Study Notes: A Minibinder Against an Anti-Anti-Sigma Factor

The target is an anti-anti-sigma factor from Actinoplanes; the sequence shown may be one domain of it.

Target sequence: MASPSSPRTDSGGPARPASAAVRLRPLEITVLRHPLGVRLRGEVDLATVPRLEPVLELLLDAPGDVVVDLGGVTFLDVGGGRALARTALLLRPTGRQVHLRAASPFVCRVLFLLGWADLFVLPEPA

Starting minibinder: MRRAIRRHLAEIVRLAERFPGDPFIERILARAERRLRYSSGSDEDIEELARFLARAHRVLRQYAAN

Computed backbone of the complex, before any changes:
């Protein structure tokens, strides 16, 4: 039954992609400078918030408002909404605001259902 | 001090030198200094410090590039 010379031997031929490392992070966070903020791509939920919150917390050290670009966000749950709401609440005592960009209708609906939409500066309708 | 801590801190200092007077970078550096000064030295504290410095380094690299 053993066919040592017959079975395909992957002795370093076509390389498999190195594990799933390329897609191990379902949330991609990019830090922006002008204006200060983050661009988010992927899912913002209880599983990814632990990676997002420390970044948002660092932005509290900067002066001025903070932009959160949600154009790449495909899913947002209560944990994700809470992380954004907490950031807005922490900025408020110093007169600073969180500006949301490019939120999909789904993300906007989630924020309204959670009762947090009023914490943000939303894009003006044209 | 662990090698990762030294490496990330050196890179943050290099970024600060490229942008003198930047209030975000300066506040991050001040926070890094405070964390280093008050570190207990326990394995847990060292790991938390390394994670903080790695995150700060990554954030500031993106900040400086964008």
């Amino acid at each position: 039954m053993a066919s040592p010379s017959s079975p395909r031997t992957d002795s370093g031929g076509p390389a498999r992609p190195a594990s799933a490392a390329v897609r191990l992070r379902p949330l991609e966070i990019t830090v922006l400078r002008h204006p200060l903020g983050v661009r988010l791509r992927g899912e913002v939920d209880l599983a990814t918030v632990p990676r997002l919150e420390p970044v948002l917390e660092l932005l509290l050290d900067a002066p001025g408002d903070v932009v959160v670009d949600l154009g790449g966000v495909t899913f947002l749950d209560v944990g994700g909404g809470r992380a954004l709401a907490r950031t807005a609440l922490l900025l408020r005592p110093t007169g600073r605001q969180v500006h949301l960009r490019a939120a999909s209708p789904f993300v906007c609906r989630v924020l309204f259902l959670l009762g947090w939409a009023d914490l943000f500066v939303l894009p003006e309708p044209a | 001090m662990r090698r990762a801590i030294r490496r990330h801190l050196a890179e943050i200092v290099r970024l600060a030198e490229r942008f003198p007077g930047d209030p975000f970078i300066e506040r991050i550096l001040a926070r890094a200094e405070r964390r280093l000064r008050y570190s207990s030295g326990s394995d847990e504290d060292i790991e938390e410090l390394a994670r903080f410095l790695a995150r700060a380094h990554r954030v500031l690299r993106q900040y400086a590039a964008n």

Structures and binding outcomes alike are computed from modelled complexes of target and binder, not measured.

1. Q: Trial 1 makes the substitution Ala64Asn in helix 3 of the binder, near its C-terminal end. What does a polar amide do here in place of a small methyl group?

A: It is expected to hurt, and the starting design remains the parent sequence. Ala64 makes only slight contact with the target's Arg33. The model gives Asn64 no reliable placement, so its new contacts cannot be read. One possible reason is that a larger, polar side chain is less welcome at a spot where a small one just grazes the target.

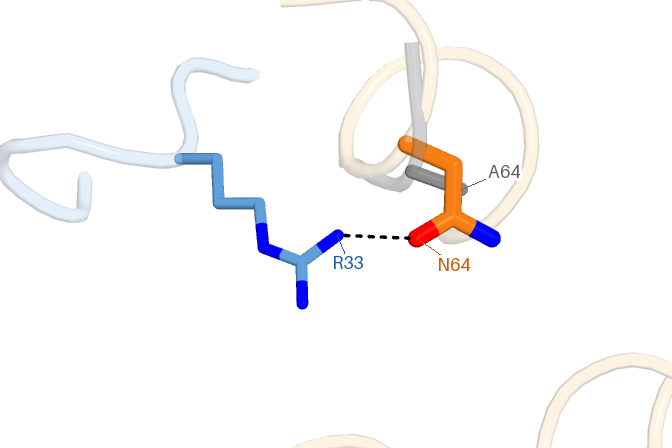
Ala64Asn beside the target's Arg33, with the old side chain in gray, the new one in orange and the target in blue. Dashes in these pictures mark polar contacts in a single prediction; the text follows the consensus of the predictions, so the two can differ.

2. Q: Trial 2 makes the substitution Gln62Leu, also in helix 3. The two side chains are similar in size, but one is a polar amide and the other a plain hydrocarbon. How does the swap fare?

A: The variant is a poorer predicted binder than the parent sequence, so Gln62 stays. In the parent, the Gln62 side chain hydrogen-bonds to the backbone of the target's Val31 and also lies against that residue. Leu62 has no trustworthy position in the model. The likely cost is the hydrogen bond, which a hydrocarbon side chain cannot make.

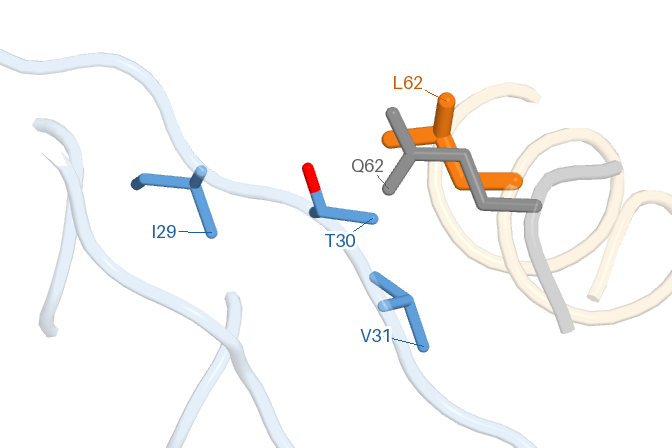
Gln62Leu, drawn with the target's Ile29, Thr30 and Val31.

3. Q: Trial 3 makes two neighbouring substitutions in helix 3, Gln62Met and Tyr63Phe. One replaces an amide with a flexible, greasy chain; the other removes a hydroxyl from an aromatic ring. What follows?

A: Predicted affinity decreases sharply, and neither change is kept. Gln62 again gives up its side-chain hydrogen bond to the backbone of target Val31. Tyr63 starts with a hydrogen bond from its own backbone to target Arg33, while its side chain rests on target Arg33 and Leu36. Neither new residue is placed with confidence. Losing the amide at 62 probably contributes, as in trial 2, but the pair cannot be separated, so the share due to Phe63 is unknown.

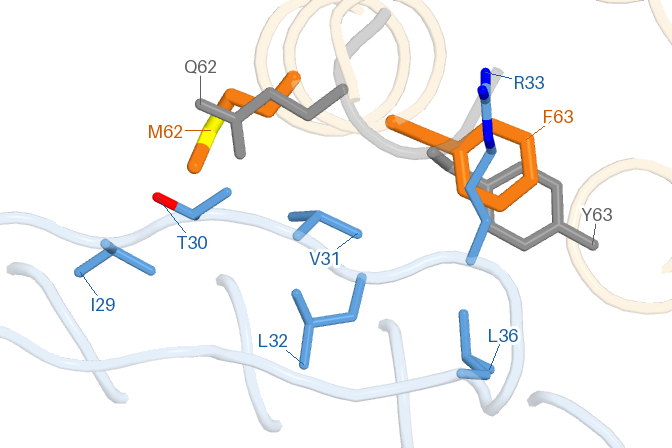
Gln62Met and Tyr63Phe, drawn with the target's Ile29, Thr30, Val31, Leu32, Arg33 and Leu36.

4. Q: Trial 4 makes the substitution Arg55Met in helix 3, exchanging a long, positively charged side chain for a long, uncharged one. Does the interface notice?

A: The modelled interaction gets weaker, and Arg55 is retained. Met55 still touches the same target residues as Arg55 did, Pro54 and Leu58. The one recorded loss is elsewhere: the binder's Ile28 no longer rests against target Asp61. That may be part of the cost, but the contacts at position 55 itself do not explain the result.

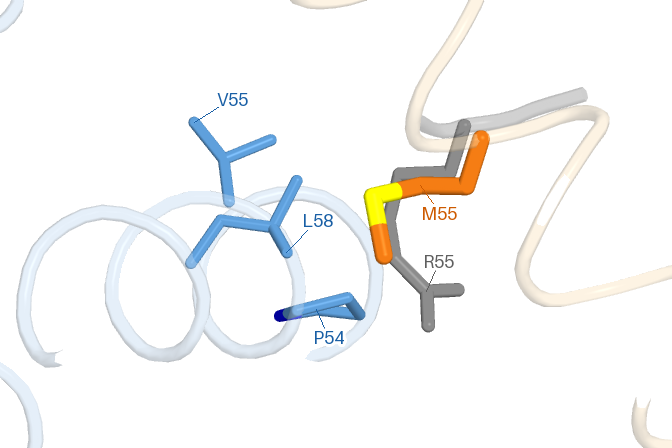
Arg55Met, drawn with the target's Pro54, Val55 and Leu58.

5. Q: Trial 5 returns to position 63 in helix 3 with a single substitution, Tyr63Leu. An aromatic ring gives way to a smaller, branched hydrocarbon. What is the effect?

A: It is expected to hurt badly, so the parent sequence keeps Tyr63. That residue lies over target Arg33 and Leu36 and holds Arg33 with a backbone hydrogen bond. The model does not settle on a position for Leu63. Since this change stands alone, the loss belongs to it, and the missing aromatic ring, which offers a broad face to both target residues, is a reasonable suspect.

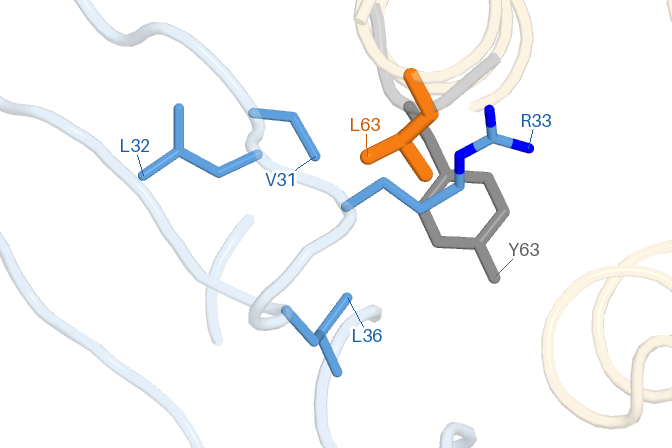
Tyr63Leu, with the variant laid onto the earlier design's pose and the target's Val31, Leu32, Arg33 and Leu36 drawn.

6. Q: Trial 6 makes the substitution Ile28Phe in helix 2, trading a branched aliphatic side chain for a larger aromatic one. Is more hydrophobic surface an advantage here?

A: No: a large predicted loss, and Ile28 remains. In the parent sequence it nestles against target Leu58 and Asp61. Phe28 finds no dependable place in the model. Both residues are hydrophobic, so the difference more likely lies in size and shape, with the bulkier ring fitting poorly.

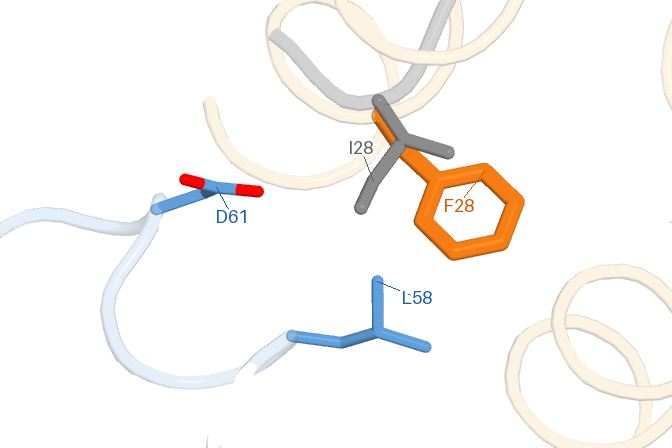
Ile28Phe, drawn with the target's Leu58 and Asp61.

7. Q: Trial 7 makes the substitution Asn66Gln at the last residue of the binder, in a loop after helix 3. The amide stays, and the side chain grows by one carbon. What changes?

A: The variant is a better predicted binder and becomes the new parent sequence. Asn66 hydrogen-bonds to the backbone of target Val31; Gln66 keeps that bond and adds contact with target Leu32 and Arg33. Elsewhere, the binder's Tyr63 gains contact with target Val31, while its Phe24 loses contact with target Asp61. The extra length probably lets the same chemistry cover more of the target.

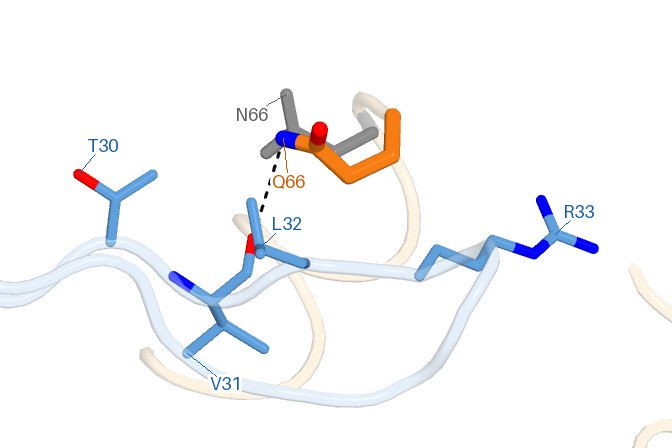
Asn66Gln, drawn with the target's Thr30, Val31, Leu32 and Arg33.

8. Q: Trial 8 makes the substitution Val59Leu in helix 3. Both side chains are aliphatic, and leucine is one carbon larger. Can the site take it?

A: Predicted affinity drops by a large margin, and Val59 stays. It sits among three hydrophobic target residues, Val31, Val55 and Leu58. The pose of Leu59 is too uncertain to read any contacts from. As the greasy character is unchanged, a tight fit around valine is the plausible explanation.

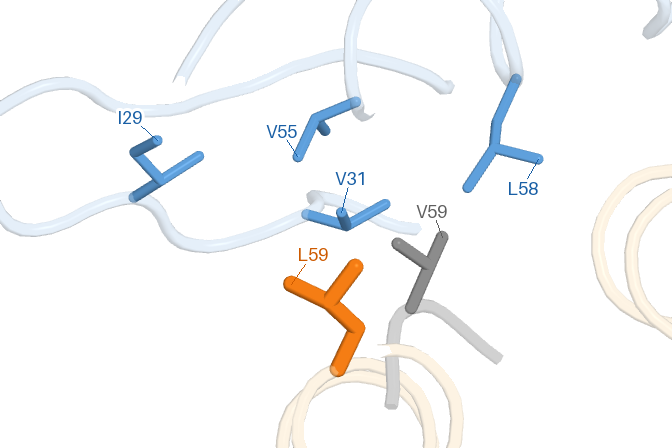
Val59Leu, drawn with the target's Ile29, Val31, Val55 and Leu58.

9. Q: Trial 9 makes the substitution Gln66Met at the C-terminal residue. Methionine is about as long as glutamine but has no amide. Is length enough?

A: Apparently not, for this is a much poorer predicted binder than the parent sequence, which keeps Gln66. The glutamine side chain bonds to the backbone of target Val31 and touches target Leu32 and Arg33. Met66 has no firm position in the model. With length nearly matched, the lost hydrogen-bonding ability is the likely cause.

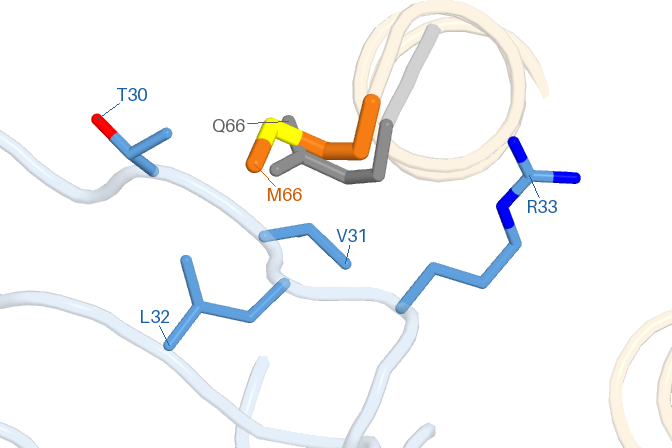
Gln66Met, drawn with the target's Thr30, Val31, Leu32 and Arg33.

10. Q: Trial 10 makes the substitution Pro23Ile near the start of helix 2, replacing a compact ring with a branched aliphatic side chain. How does it compare?

A: A large predicted gain follows, and Ile23 is carried forward in the new parent sequence. Pro23 and Ile23 both rest on target Pro63. Around them, the binder's Phe24 regains contact with target Asp61, and its Tyr63 gives up contact with target Val31. Isoleucine may simply offer more hydrophobic surface to Pro63, though these modest changes do not account for so large a gain.

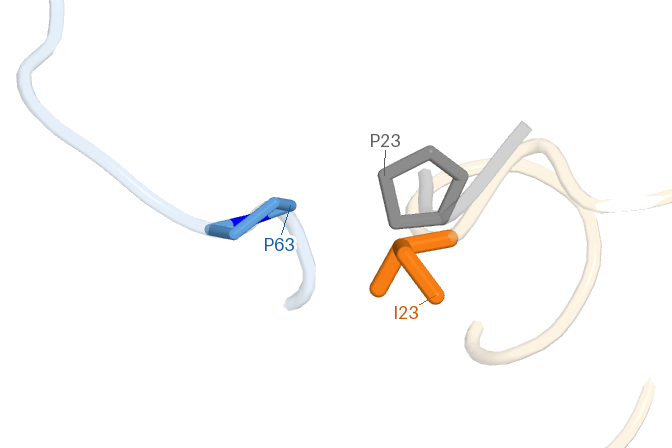
Pro23Ile, drawn with the target's Pro63.

11. Q: Trial 11 combines Arg35Lys in helix 2 with Ala64Val in helix 3. The first keeps a positive charge; the second adds a little hydrophobic bulk. What does the pair do?

A: Together they are expected to hurt, and neither is adopted. Position 35 has no steady contact with the target before or after. Val64, like Ala64, only brushes target Arg33. The contacts therefore offer no explanation, and the trial cannot say which substitution is responsible.

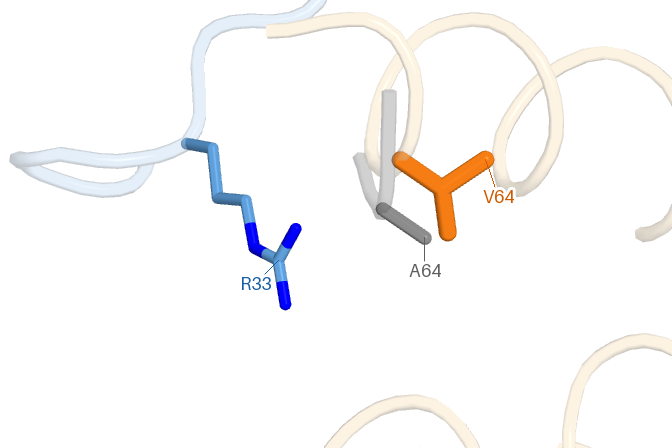
Ala64Val, drawn with the target's Arg33.

12. Q: Trial 12 pairs Phe19His, in a loop before helix 2, with Ile28Val in helix 2. An aromatic hydrocarbon becomes a polar ring, and an aliphatic side chain loses one carbon. What is the result?

A: Predicted binding is about unchanged, so the parent sequence stands with Phe19 and Ile28. Phe19 lies against target Arg33, whereas His19 makes only slight contact with it. Val28 still meets target Leu58 and Asp61. The binder's Gln66 also gains a hydrogen bond to the backbone of target Arg33. That gain may offset the weaker contact at 19, but a pair of changes cannot prove it.

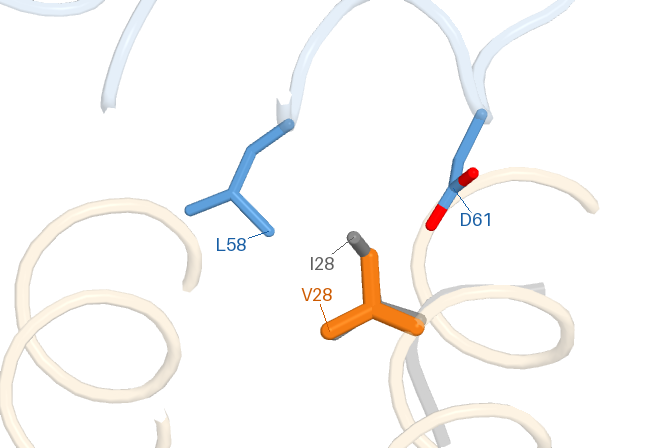
Ile28Val, drawn with the target's Leu58 and Asp61.

13. Q: Trial 13 makes the substitution Gln62Tyr in helix 3. Tyrosine can still form hydrogen bonds, but through a hydroxyl on a bulky ring. Does it stand in for the amide?

A: The modelled interaction gets much weaker, and Gln62 is retained. The parent side chain bonds to the backbone of target Val31 and lies against the same residue. Tyr62 is not placed with any certainty. Its different size and shape probably keep it from replacing glutamine, even though it is partly polar.

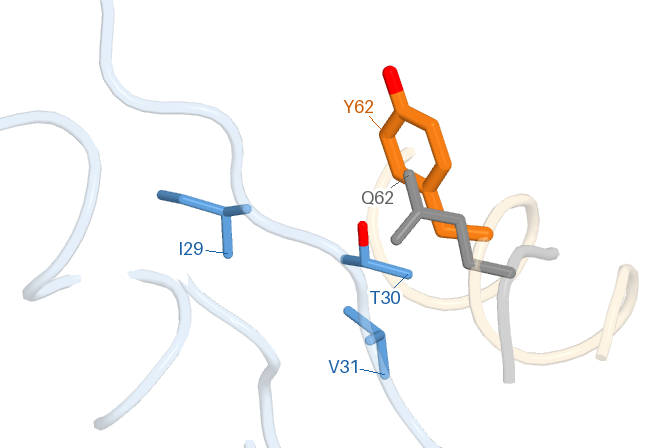
Gln62Tyr, drawn with the target's Ile29, Thr30 and Val31.

14. Q: Trial 14 combines Glu33Arg in helix 2 with Arg55Thr in helix 3. One reverses a charge; the other swaps a long charged side chain for a short polar one. Where does this lead?

A: Predicted affinity increases, and both substitutions enter the new parent sequence. The binder's position 33 has no steady target contact with either residue. Thr55 keeps contact with target Pro54 but loses Leu58. Meanwhile, the binder's Gln66 gains a hydrogen bond to the backbone of target Arg33. That extra bond may contribute, but the contacts do not show which substitution brings the benefit.

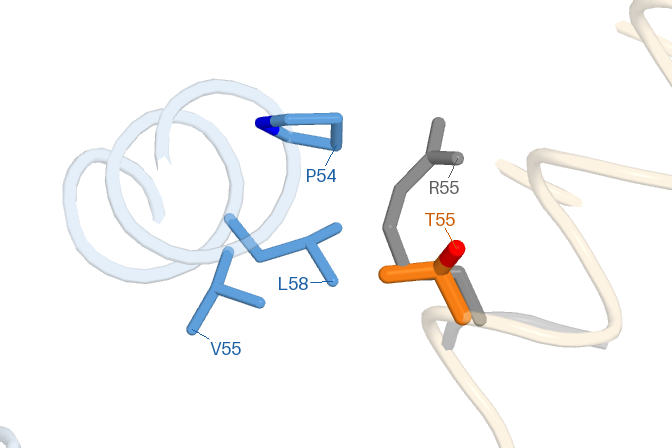
Arg55Thr, drawn with the target's Pro54, Val55 and Leu58.

15. Q: Trial 15 makes the substitution Ala32Leu in helix 2, putting a much larger hydrophobic side chain at a position without steady target contact. Does it matter?

A: It does, with a large predicted loss, and Ala32 stays. Leu32 of the binder makes no steady target contact either, yet two contacts disappear elsewhere: Ile28 with target Asp61, and the Gln66 hydrogen bond to the backbone of target Arg33. The added bulk may disturb the binder indirectly.

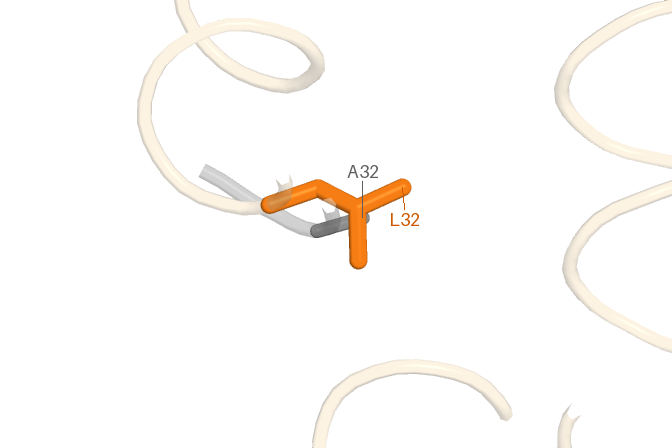
Ala32Leu, with no target residue close enough to be drawn.

16. Q: Trial 16 combines Ile28Val in helix 2 with Ala54Gly in helix 3, each trimming a side chain. Is anything gained or lost?

A: The variant is predicted to bind about as well as the parent sequence, which therefore remains in place. Val28 meets target Leu58 and Asp61 just as Ile28 does, and position 54 has no steady target contact in either form. The unchanged contacts agree with the level result, presumably because valine is still a compact hydrophobic residue.

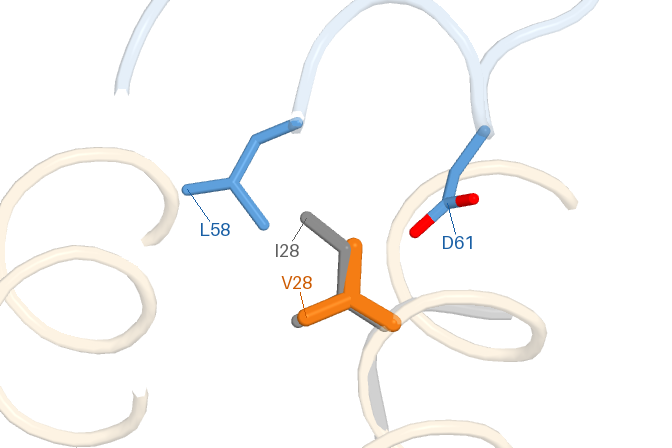
Ile28Val, drawn with the target's Leu58 and Asp61.

17. Q: Trial 17 combines Phe52Ile in helix 3 with Gln66Leu at the C-terminal residue. An aromatic ring and an amide both become aliphatic. How does the pair fare?

A: It is a far poorer predicted binder, and both parent residues are kept. Phe52 lies on target Leu58; Gln66 bonds to the backbone of target Val31 and Arg33 and touches Leu32 and Arg33. Neither replacement has a reliable pose. Losing the amide is a likely factor, in line with trial 9, while the effect of Ile52 alone remains unknown.

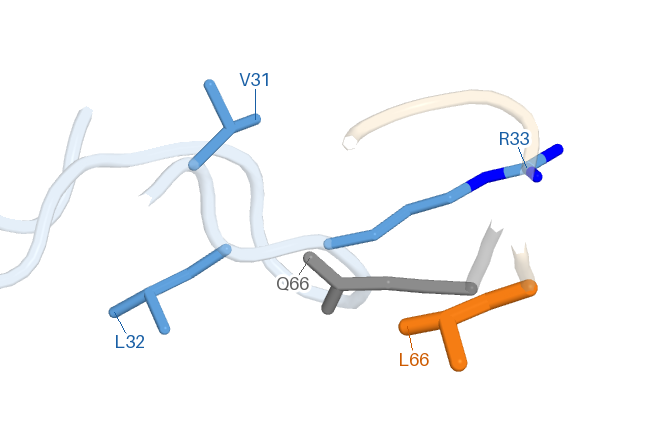
Gln66Leu, drawn with the target's Val31, Leu32 and Arg33.

The best design overall is the parent sequence left by trial 14, carrying Asn66Gln, Pro23Ile, Glu33Arg and Arg55Thr. It is predicted to bind far better than the starting design, and its modelled interface is confident.

Final design: MRRAIRRHLAEIVRLAERFPGDIFIERILARARRRLRYSSGSDEDIEELARFLATAHRVLRQYAAQ

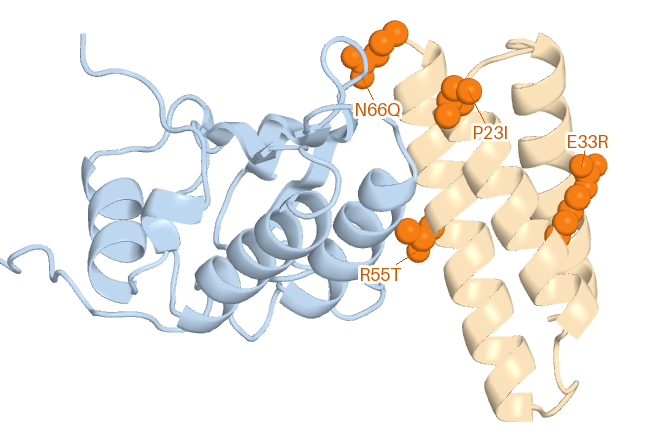
The whole final complex, with the target in pale blue, the binder in pale orange and the side chains that differ from the start as orange spheres.

What does this target want from a binder? The predictions favor a hydrophobic core flanked by matched charges and anchored by amides. In the core, the binder's Phe24 covers target Leu36, Leu58 and Leu59, while Phe52 and Val59 also meet Leu58. Position 28 suits a compact aliphatic residue: isoleucine and valine look interchangeable, though valine is tried only in pairs, and phenylalanine is too much. Position 59 favors valine over leucine. Position 23 favors isoleucine over proline against target Pro63.

Positions 62 and 66 call for glutamine, whose side chain bonds to the target's backbone at Val31 and, from 66, also at Arg33. Every replacement tried for Gln62 is expected to hurt, alone or paired, as are the hydrophobic ones at 66. Tyr63 is favored over leucine, but whether its hydroxyl matters is unresolved. For charge, the binder's Arg27 and Arg31 face target Asp61, Arg31 also pairs with Glu57, and the binder's Asp22 pairs with target Arg33. These charged residues, like Phe24, are never varied, so their importance is inferred from contacts alone.

The predictions advise against extra bulk at 28, 59 and 32, the last of which does not even touch the target steadily. They also favor leaving Ala64 alone, though valine there is tried only alongside another change. At 55, methionine looks worse than arginine, while threonine does well only in company with Arg33 of the binder, so its own merit stays open.